The binder covered a surface of arginyl-tRNA synthetase from a Flavobacteriaceae bacterium that comprised a partly hydrophobic helix, a glycine-rich loop and a neighboring patch of sheet, with basic side chains around the edges.

Target sequence: MLRNVSYKNDSTKNEIDGLIGNSYSFIEKIKKGGVGSGKLLITKANKEIENLLILDQNTNNCNIELRAKGIIIYFRSLLETYGLAIPYYKLVVFKVTENEYTFNIDSKFLKIKVKSENDHSFIRKIMEEKAKNTENYIP

Starting binder, a 70-residue miniprotein: QEFEDFDVTEKEFELDENLRVVDFRTETDDDDDVEELKEKIKEYYGDNKLITFSEYEEDKYYYNFVVLLN

Predicted starting complex, target first:
Amino acid sequence: MLRNVSYKNDSTKNEIDGLIGNSYSFIEKIKKGGVGSGKLLITKANKEIENLLILDQNTNNCNIELRAKGIIIYFRSLLETYGLAIPYYKLVVFKVTENEYTFNIDSKFLKIKVKSENDHSFIRKIMEEKAKNTENYIP
Amino acid sequence: QEFEDFDVTEKEFELDENLRVVDFRTETDDDDDVEELKEKIKEYYGDNKLITFSEYEEDKYYYNFVVLLN
Repeated sequence: MLRNVSYKNDSTKNEIDGLIGNSYSFIEKIKKGGVGSGKLLITKANKEIENLLILDQNTNNCNIELRAKGIIIYFRSLLETYGLAIPYYKLVVFKVTENEYTFNIDSKFLKIKVKSENDHSFIRKIMEEKAKNTENYIP
Repeated sequence: QEFEDFDVTEKEFELDENLRVVDFRTETDDDDDVEELKEKIKEYYGDNKLITFSEYEEDKYYYNFVVLLN
């Protein structure tokens, strides 16, 4: 689910929250050791997202936020922010090279370059949350 | 002041009975500024645990550097 999240919009917020869960409280964020990534570089994406990124002109940066049922990947386009919300059951992550990962949902993807061990650890935290969510997802 | 050279908001508060923290919040996403601030916080607070995370709020990114005081 790709949405423009630059402006307060209860309908968009409800769609995102319904798909991936509500934002964690500040105390929950602390107890989880933080739920937001550092600045990550997008090196490749599907055509729809690449067309948005071209308009950003200077940087192809993103940040990833954890939620209870999925993640949201924030990036910029023309001074606006877009969020790609991915529920854990649709999330596929591949480590492509030593410092590159792809994040996939259906026909959409982002190839993301990481800069530090803290970034690798954050992605491991995502995969741990996905594993917990998959274990609990039994019909 | 120890952090006056940084564009940060500093707040101390108690999250629950056993969790007291100081939160340093900044809008900067400059990697050098973020690392410099992190090192200064580590120097000042020594052995206290430090948690760092970004958040998106009202079309802006913030970085939080949260020192656990207990």

At the start, binder residues F13, L15, I51, F53 and V66 lay against the target helix, around F26 and I30. Binder S54 hydrogen-bonded to the target loop at G36 and S37, while binder Y56 and Y61 met Y74 in the target sheet. All structures and binding outcomes described here were computed rather than measured. Each mutant was built from, and compared with, the best design so far, called the reference.

The first mutant combined F13M, D23V, I51D and Y56W, and its predicted interaction with the target suffered greatly. Binder I51 had rested against target I30 and G33, whereas the aspartate only grazed G33. Binder W56 still covered target Y74 and T81, but lost the tyrosine's hydrogen bond to the target backbone at V5. Binder M13 and V23 both stayed against target F26. A charge beside the hydrophobic helix was a plausible liability, although no edit was tested alone.

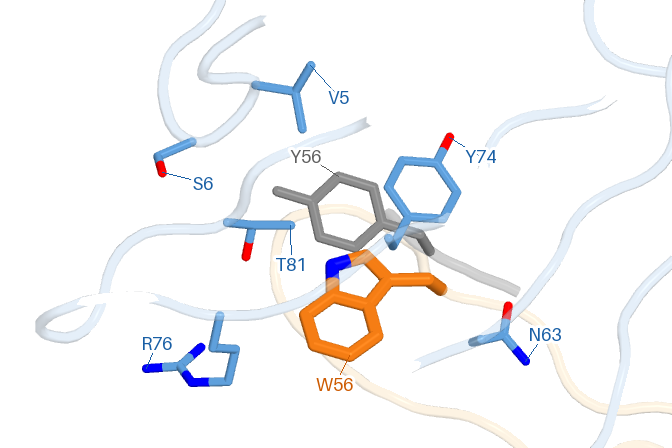
Binder edit Y56W near target V5, Y74 and T81, with the old side chain in gray, the new one in orange and target residues in blue. These views use one predicted model apiece and draw its polar contacts as dashes; the text follows the consensus of the predictions, so the two can differ.

The F53A and Y61E substitutions sharply reduced predicted affinity. Binder F53 had spanned target F26, K29, I30, G34 and G36, and binder Y61 had lain against target N63 and Y74. The mutant could not be placed reliably on the target, so its contacts were unknown. Removing both rings probably took away much of the surface that held the complex together.

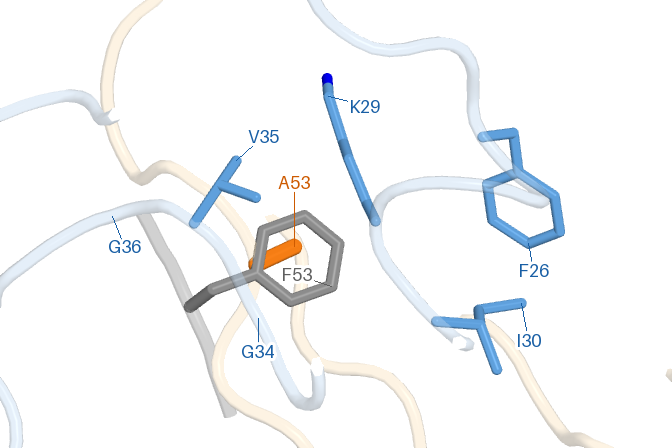
Binder edit F53A with target F26, K29, I30 and G34 to G36.

With D23E and I51L in place, predicted binding was much weaker than for the reference. Both new side chains kept their predecessors' partners, E23 touching target F26 and L51 touching target I30 and G33. Elsewhere, binder L15 lost target I30 and binder F53 lost target F26. These conservative edits may have shifted the fit against the helix, but their own contacts did not explain so large a loss.

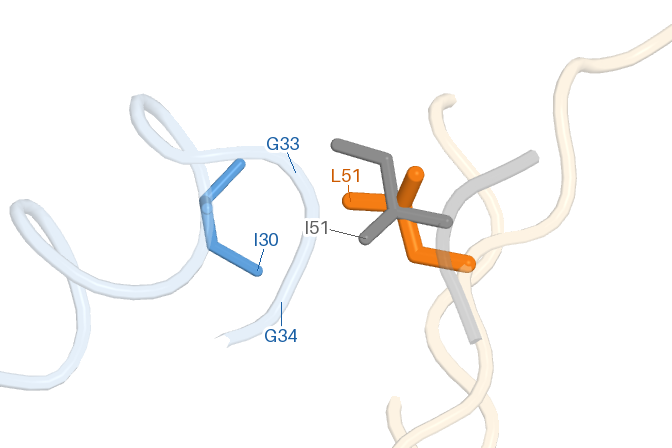
Binder edit I51L beside target I30, G33 and G34.

In the mutant carrying I51F, E55S, D59E and Y61F, the predicted interaction was essentially unaffected. Binder S55 gave up the salt bridge to target K29, but binder E57 took it over. Binder E59 exchanged the aspartate's bonds to target R76 and T81 for contact with target S6, Y7 and K8. Binder F51 and F61 kept the old partners and added target G34 and T81, respectively. Gains and losses apparently balanced, and the starting design remained the reference.

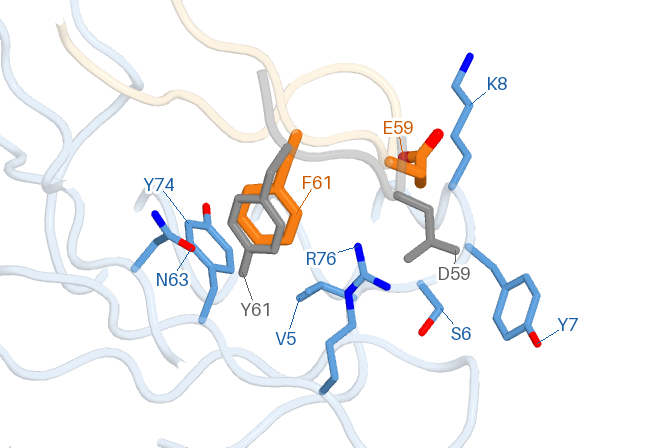
Binder edits D59E and Y61F near target S6, Y7, K8, N63 and Y74.

Together, D29K, D31V, S54Q and Y63R greatly reduced predicted affinity. No dependable model of the complex emerged. In the reference, binder D31 had formed salt bridges with target K39 and K115, binder D29 and Y63 had hydrogen-bonded to K39, and binder S54 had bonded to the target loop. Removing acidic groups and adding basic ones near these lysines probably replaced attraction with repulsion.

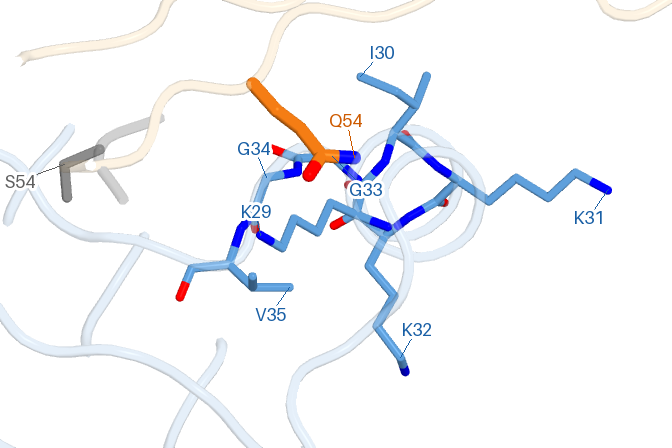
Binder edit S54Q, with the mutant laid onto the earlier design's pose, and target residues K29 to V35.

With D16E and E58D in place, predicted binding was stronger. Binder E16 kept the salt bridge to target K31, though it no longer touched target I27. Binder E58 had lacked a stable partner, but the shorter D58 formed a salt bridge with target K8. Binder D59 also gained a hydrogen bond to target S6. Both edits conserved charge, so the benefit probably came from better placement of the carboxylates. This mutant became the reference.

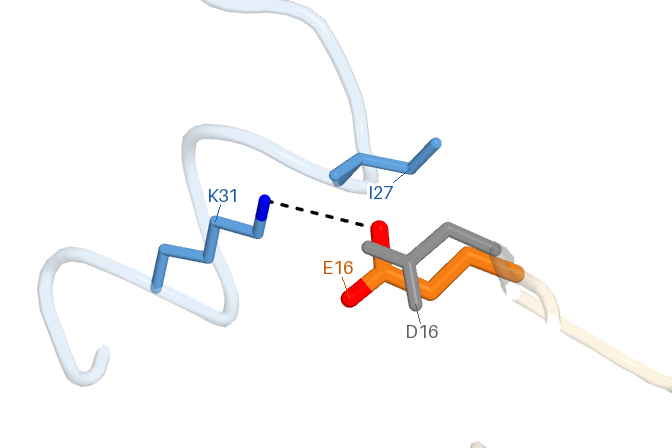
Binder edit D16E beside target I27 and K31.

The modelled interaction suffered severely in the E16R, D59M mutant. Binder R16 touched target I27, but put a positive charge beside target K31 where there had been a salt bridge. Binder M59 stayed against target S6 while losing the salt bridge to R76 and the hydrogen bonds to S6 and T81. Both edits removed an acidic partner from a basic target residue, and repulsion from K31 probably added to the cost.

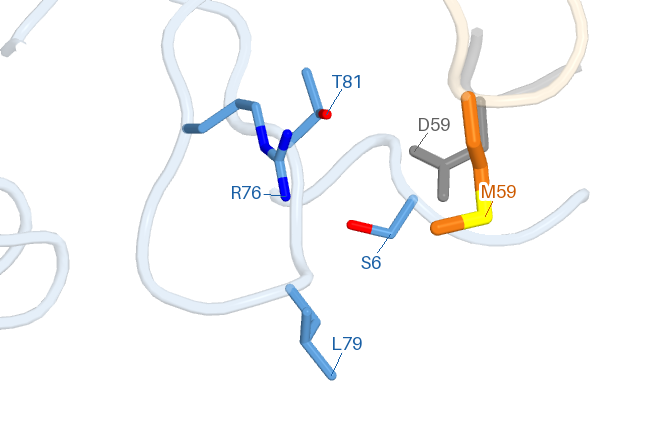
Binder edit D59M near target S6, R76 and T81.

The L15N and V66K substitutions lowered predicted affinity by a wide margin. Binder L15 had touched target F26, I27 and I30, whereas the asparagine made no lasting contact. Binder K66 still met target F26 and I30, but brought a charged group to their nonpolar surface. Binder F53 lost both of these residues, and binder S54 lost its backbone bond to target G36. Making this region polar seemed to unsettle the neighboring interface as well.

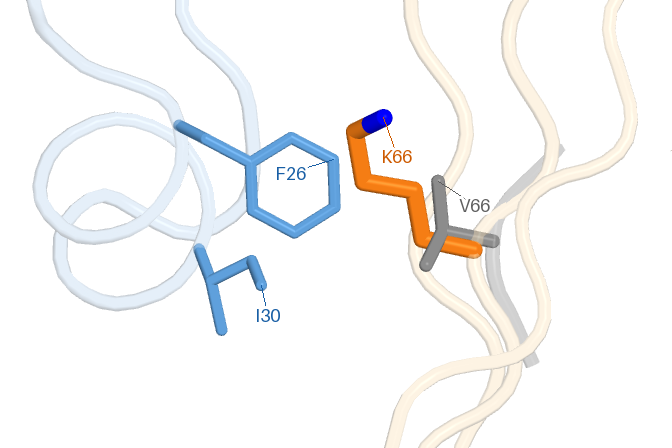
Binder edit V66K against target F26 and I30.

With E4D, F13M, F53W and Y61L in place, computed binding was stronger than for the reference. Binder W53 kept all the phenylalanine's partners and also reached target V35. Its larger ring plausibly suited the glycine-rich loop, where flat groups can approach the backbone closely. Binder M13 stayed against target F26, L61 kept target N63 but lost Y74, and position 4 remained uninvolved. Binder S54 gained a hydrogen bond to target N63. The credit could not be divided among the edits, and all four passed into the new reference.

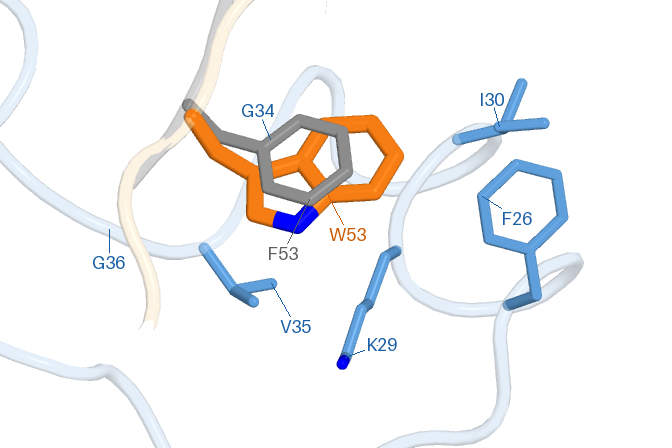
Binder edit F53W with target F26, K29, I30 and G34 to G36.

The predicted interaction suffered when I51F, S54A, Y56R and D59A were combined. Binder A54 kept the backbone bond to target G36 but, lacking a hydroxyl, lost the bonds to target S37 and N63. Binder A59 gave up its bonds to target R76 and T81. Binder R56 hydrogen-bonded to target N63 but left T81, while F51 kept the isoleucine's partners. Binder W53 also lost target V35 and G36, suggesting a looser hold on the loop.

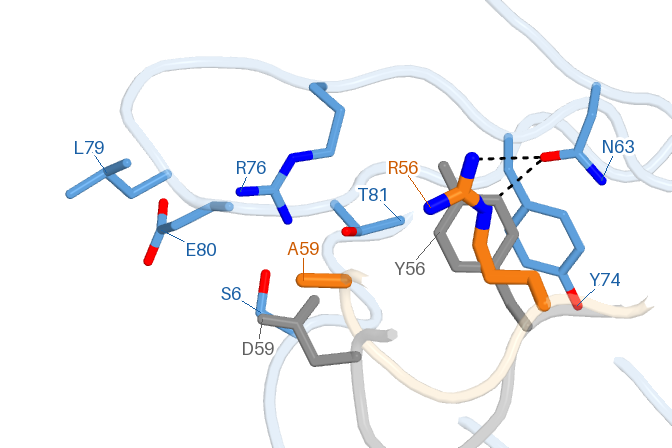
Binder edits Y56R and D59A near target N63, Y74, R76 and T81.

The L15P and Y56H substitutions reduced predicted affinity. Binder H56 touched target Y74 and T81, as the tyrosine had, but P15 lost the leucine's contact with target F26 and I27. The salt bridge to target K31 moved from binder E16 to E14. Proline fits poorly in most strands, so this shift suggested that the binder's first strand had been distorted.

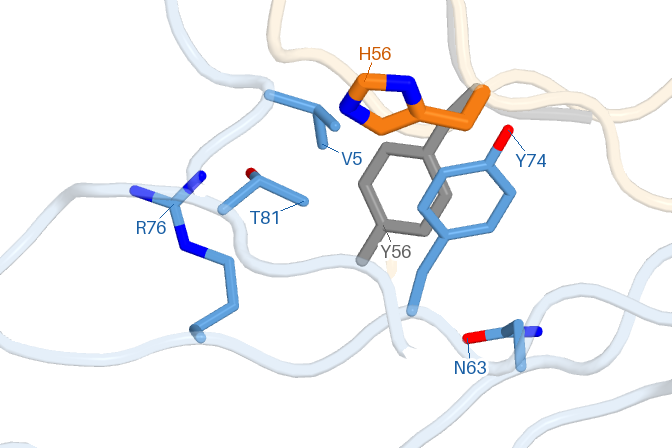
Binder edit Y56H near target Y74 and T81.

With D58S and L68Q in place, predicted binding was about the same as for the reference, which was retained. Binder S58 lost the salt bridge to target K8, and Q68 only brushed target I30, as the leucine had. The bridge therefore seemed dispensable in this design, perhaps because charge pairs exposed to water often contribute little.

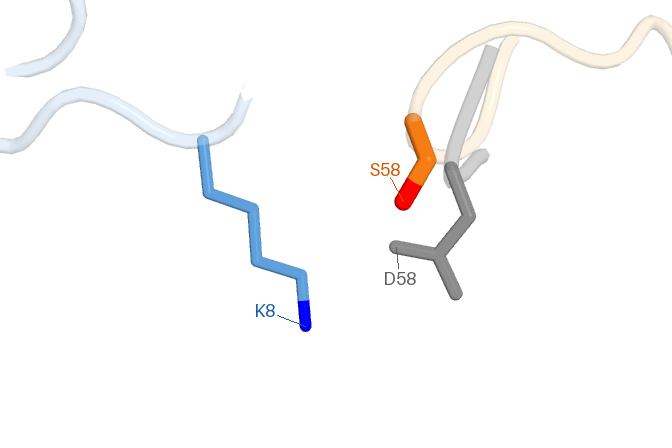
Binder edit D58S beside target K8.

In the mutant with E16A, V21I, Y56F and N64A, the computed interaction suffered. Binder A16 could not form the salt bridge to target K31, and A64 lost a marginal contact with target F26. Binder I21 settled against F26, and F56 added target V5 to its partners. Meanwhile, binder D59 left target R76 and T81 for Y7 and K8. The added nonpolar contact apparently failed to make up for the lost polar bonds.

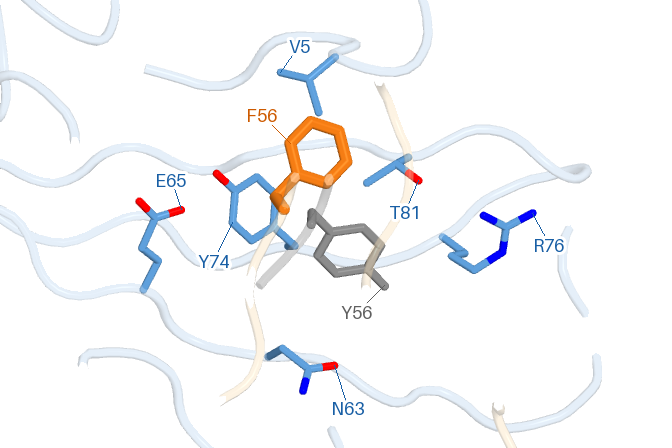
Binder edit Y56F near target V5, Y74 and T81.

The D23K, D29E, K38Q and L61D substitutions cut predicted affinity steeply. Binder E29 lost the backbone hydrogen bond to target K39, and D61 scarcely reached target N63, against which the leucine had rested. Binder Y63 also lost its bond to N63. Binder K23 stayed against target F26, while Q38 lost only a faint contact with target N118. As in the earlier Y61E mutant, an acidic residue at binder position 61 accompanied a large loss, suggesting a preference for an uncharged side chain there.

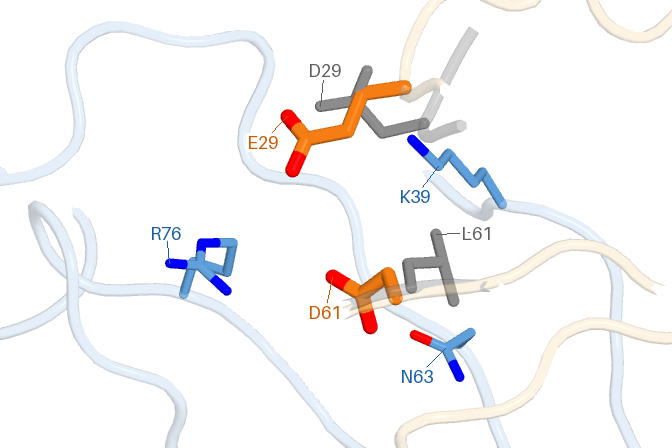
Binder edits L61D and D29E near target K39, N63 and R76.

With D31E and S54L in place, modelled binding was far weaker. Binder E31 formed a salt bridge with target K39 instead of K115. Binder L54 pressed against target G38, K39 and N63 and lost the serine's bond to N63, while its backbone pairing moved from target G36 to S37. Binder W53 lost target V35, and binder D29 lost its bond to K39. The bulkier side chain at position 54 probably pushed the binder out of register with the loop.

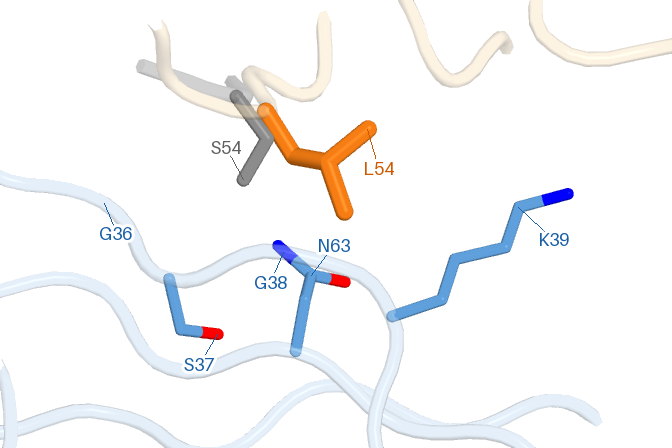
Binder edit S54L beside target G36 to K39 and N63.

The predicted interaction also suffered heavily with D23F, D29E, I51M and S54Y. Binder Y54 behaved like the leucine, pairing with the target backbone at S37 and lying against G38, K39 and N63. Binder E29 again lost the bond to target K39, and W53 lost target I30 and V35. Binder F23 and M51 kept the old partners. Seeing the same shift with a different large residue strengthened the inference that position 54 had little room.

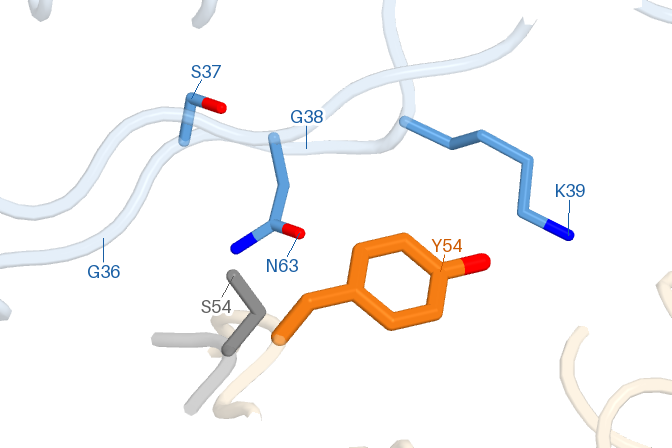
Binder edit S54Y beside target G36 to K39 and N63.

The N48R, Y56H, D59G and Y62F substitutions enhanced predicted affinity. Binder G59 gave up the salt bridge to target R76, but its backbone hydrogen-bonded to target T81 and to the backbone of V5. Glycine's flexibility may have allowed an approach unavailable to alanine or methionine. Binder H56 stayed against target Y74 and made a backbone hydrogen bond to E65. Its earlier appearance beside L15P, in a mutant predicted to bind less well, left its own contribution uncertain. Binder D58 still touched target K8 without a salt bridge, and positions 48 and 62 had no lasting target contact before or after. This mutant became the reference.

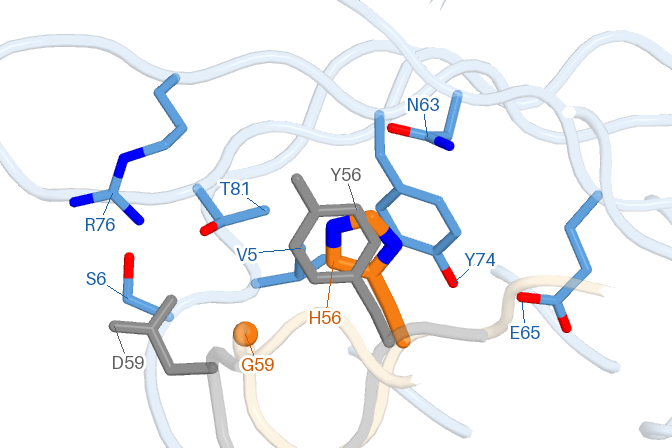
Binder edits D59G and Y56H near target V5, E65, Y74 and T81.

With L15P and F24V in place, predicted binding was weaker. Binder P15 again lost target F26 and I27, and binder E16 lost its salt bridge to target K31. New contacts from binder K11, M13 and E17 to the target helix apparently did not compensate. Binder position 24 had no stable target contact in either form, so the proline was the likelier cause, although an effect of F24V on the fold could not be excluded.

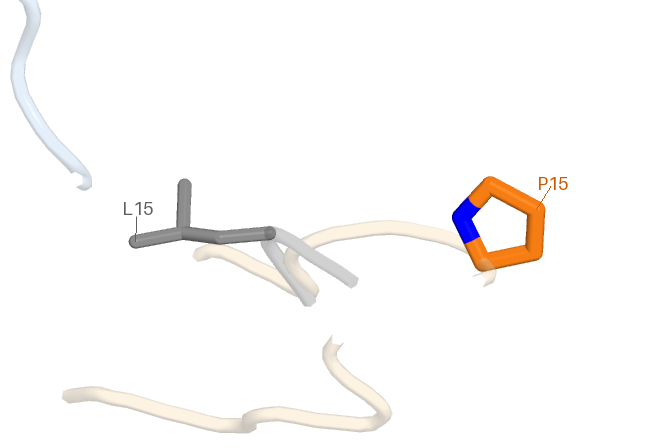
Binder edit L15P, with the old binder laid onto the new pose and no target residue close enough to be drawn.

The best design overall carried E4D, F13M, D16E, N48R, F53W, Y56H, E58D, D59G, Y61L and Y62F. Its interface was modelled with confidence, and it was predicted to bind far better than the starting design.

Its sequence was: QEFDDFDVTEKEMELEENLRVVDFRTETDDDDDVEELKEKIKEYYGDRKLITWSEHEDGKLFYNFVVLLN

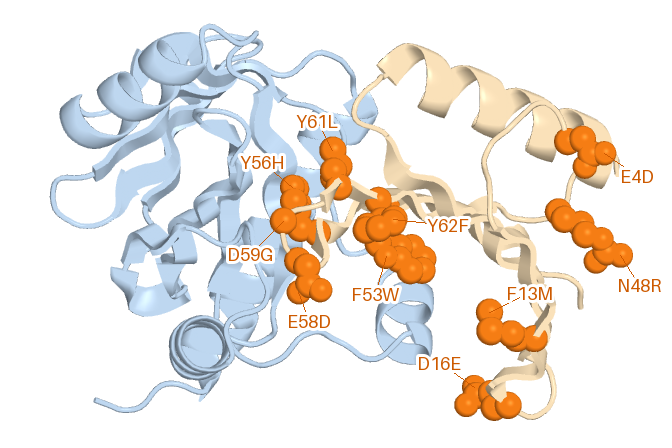
The whole final complex, with the target in pale blue, the binder in pale orange and the side chains that differ from the start as orange spheres.

Because every mutant carried several edits, the preferences at single positions remained inferences. Against target F26, I27 and I30, the predictions favored a hydrophobic binder face made of M13, L15, I51 and V66, with a large aromatic residue at 53, tryptophan in the best design, extending over the glycine-rich loop. Beside it they favored a small hydrogen-bonding serine at binder position 54. Near the target sheet, they favored a ring at binder position 56, glycine at 59 for backbone bonding, and an uncharged side chain at 61. Around the edges, they favored an acidic binder residue at 16 facing target K31, and aspartates at 29 and 31 near target K39 and K115. Binder D23 was best kept, since every mutant that replaced it fared much worse, for reasons its contacts did not reveal. The predictions disfavored proline or asparagine at binder position 15, alanine at 53, bulk at 54, charge at 51, 61 or 66, and positive groups facing the target's lysines.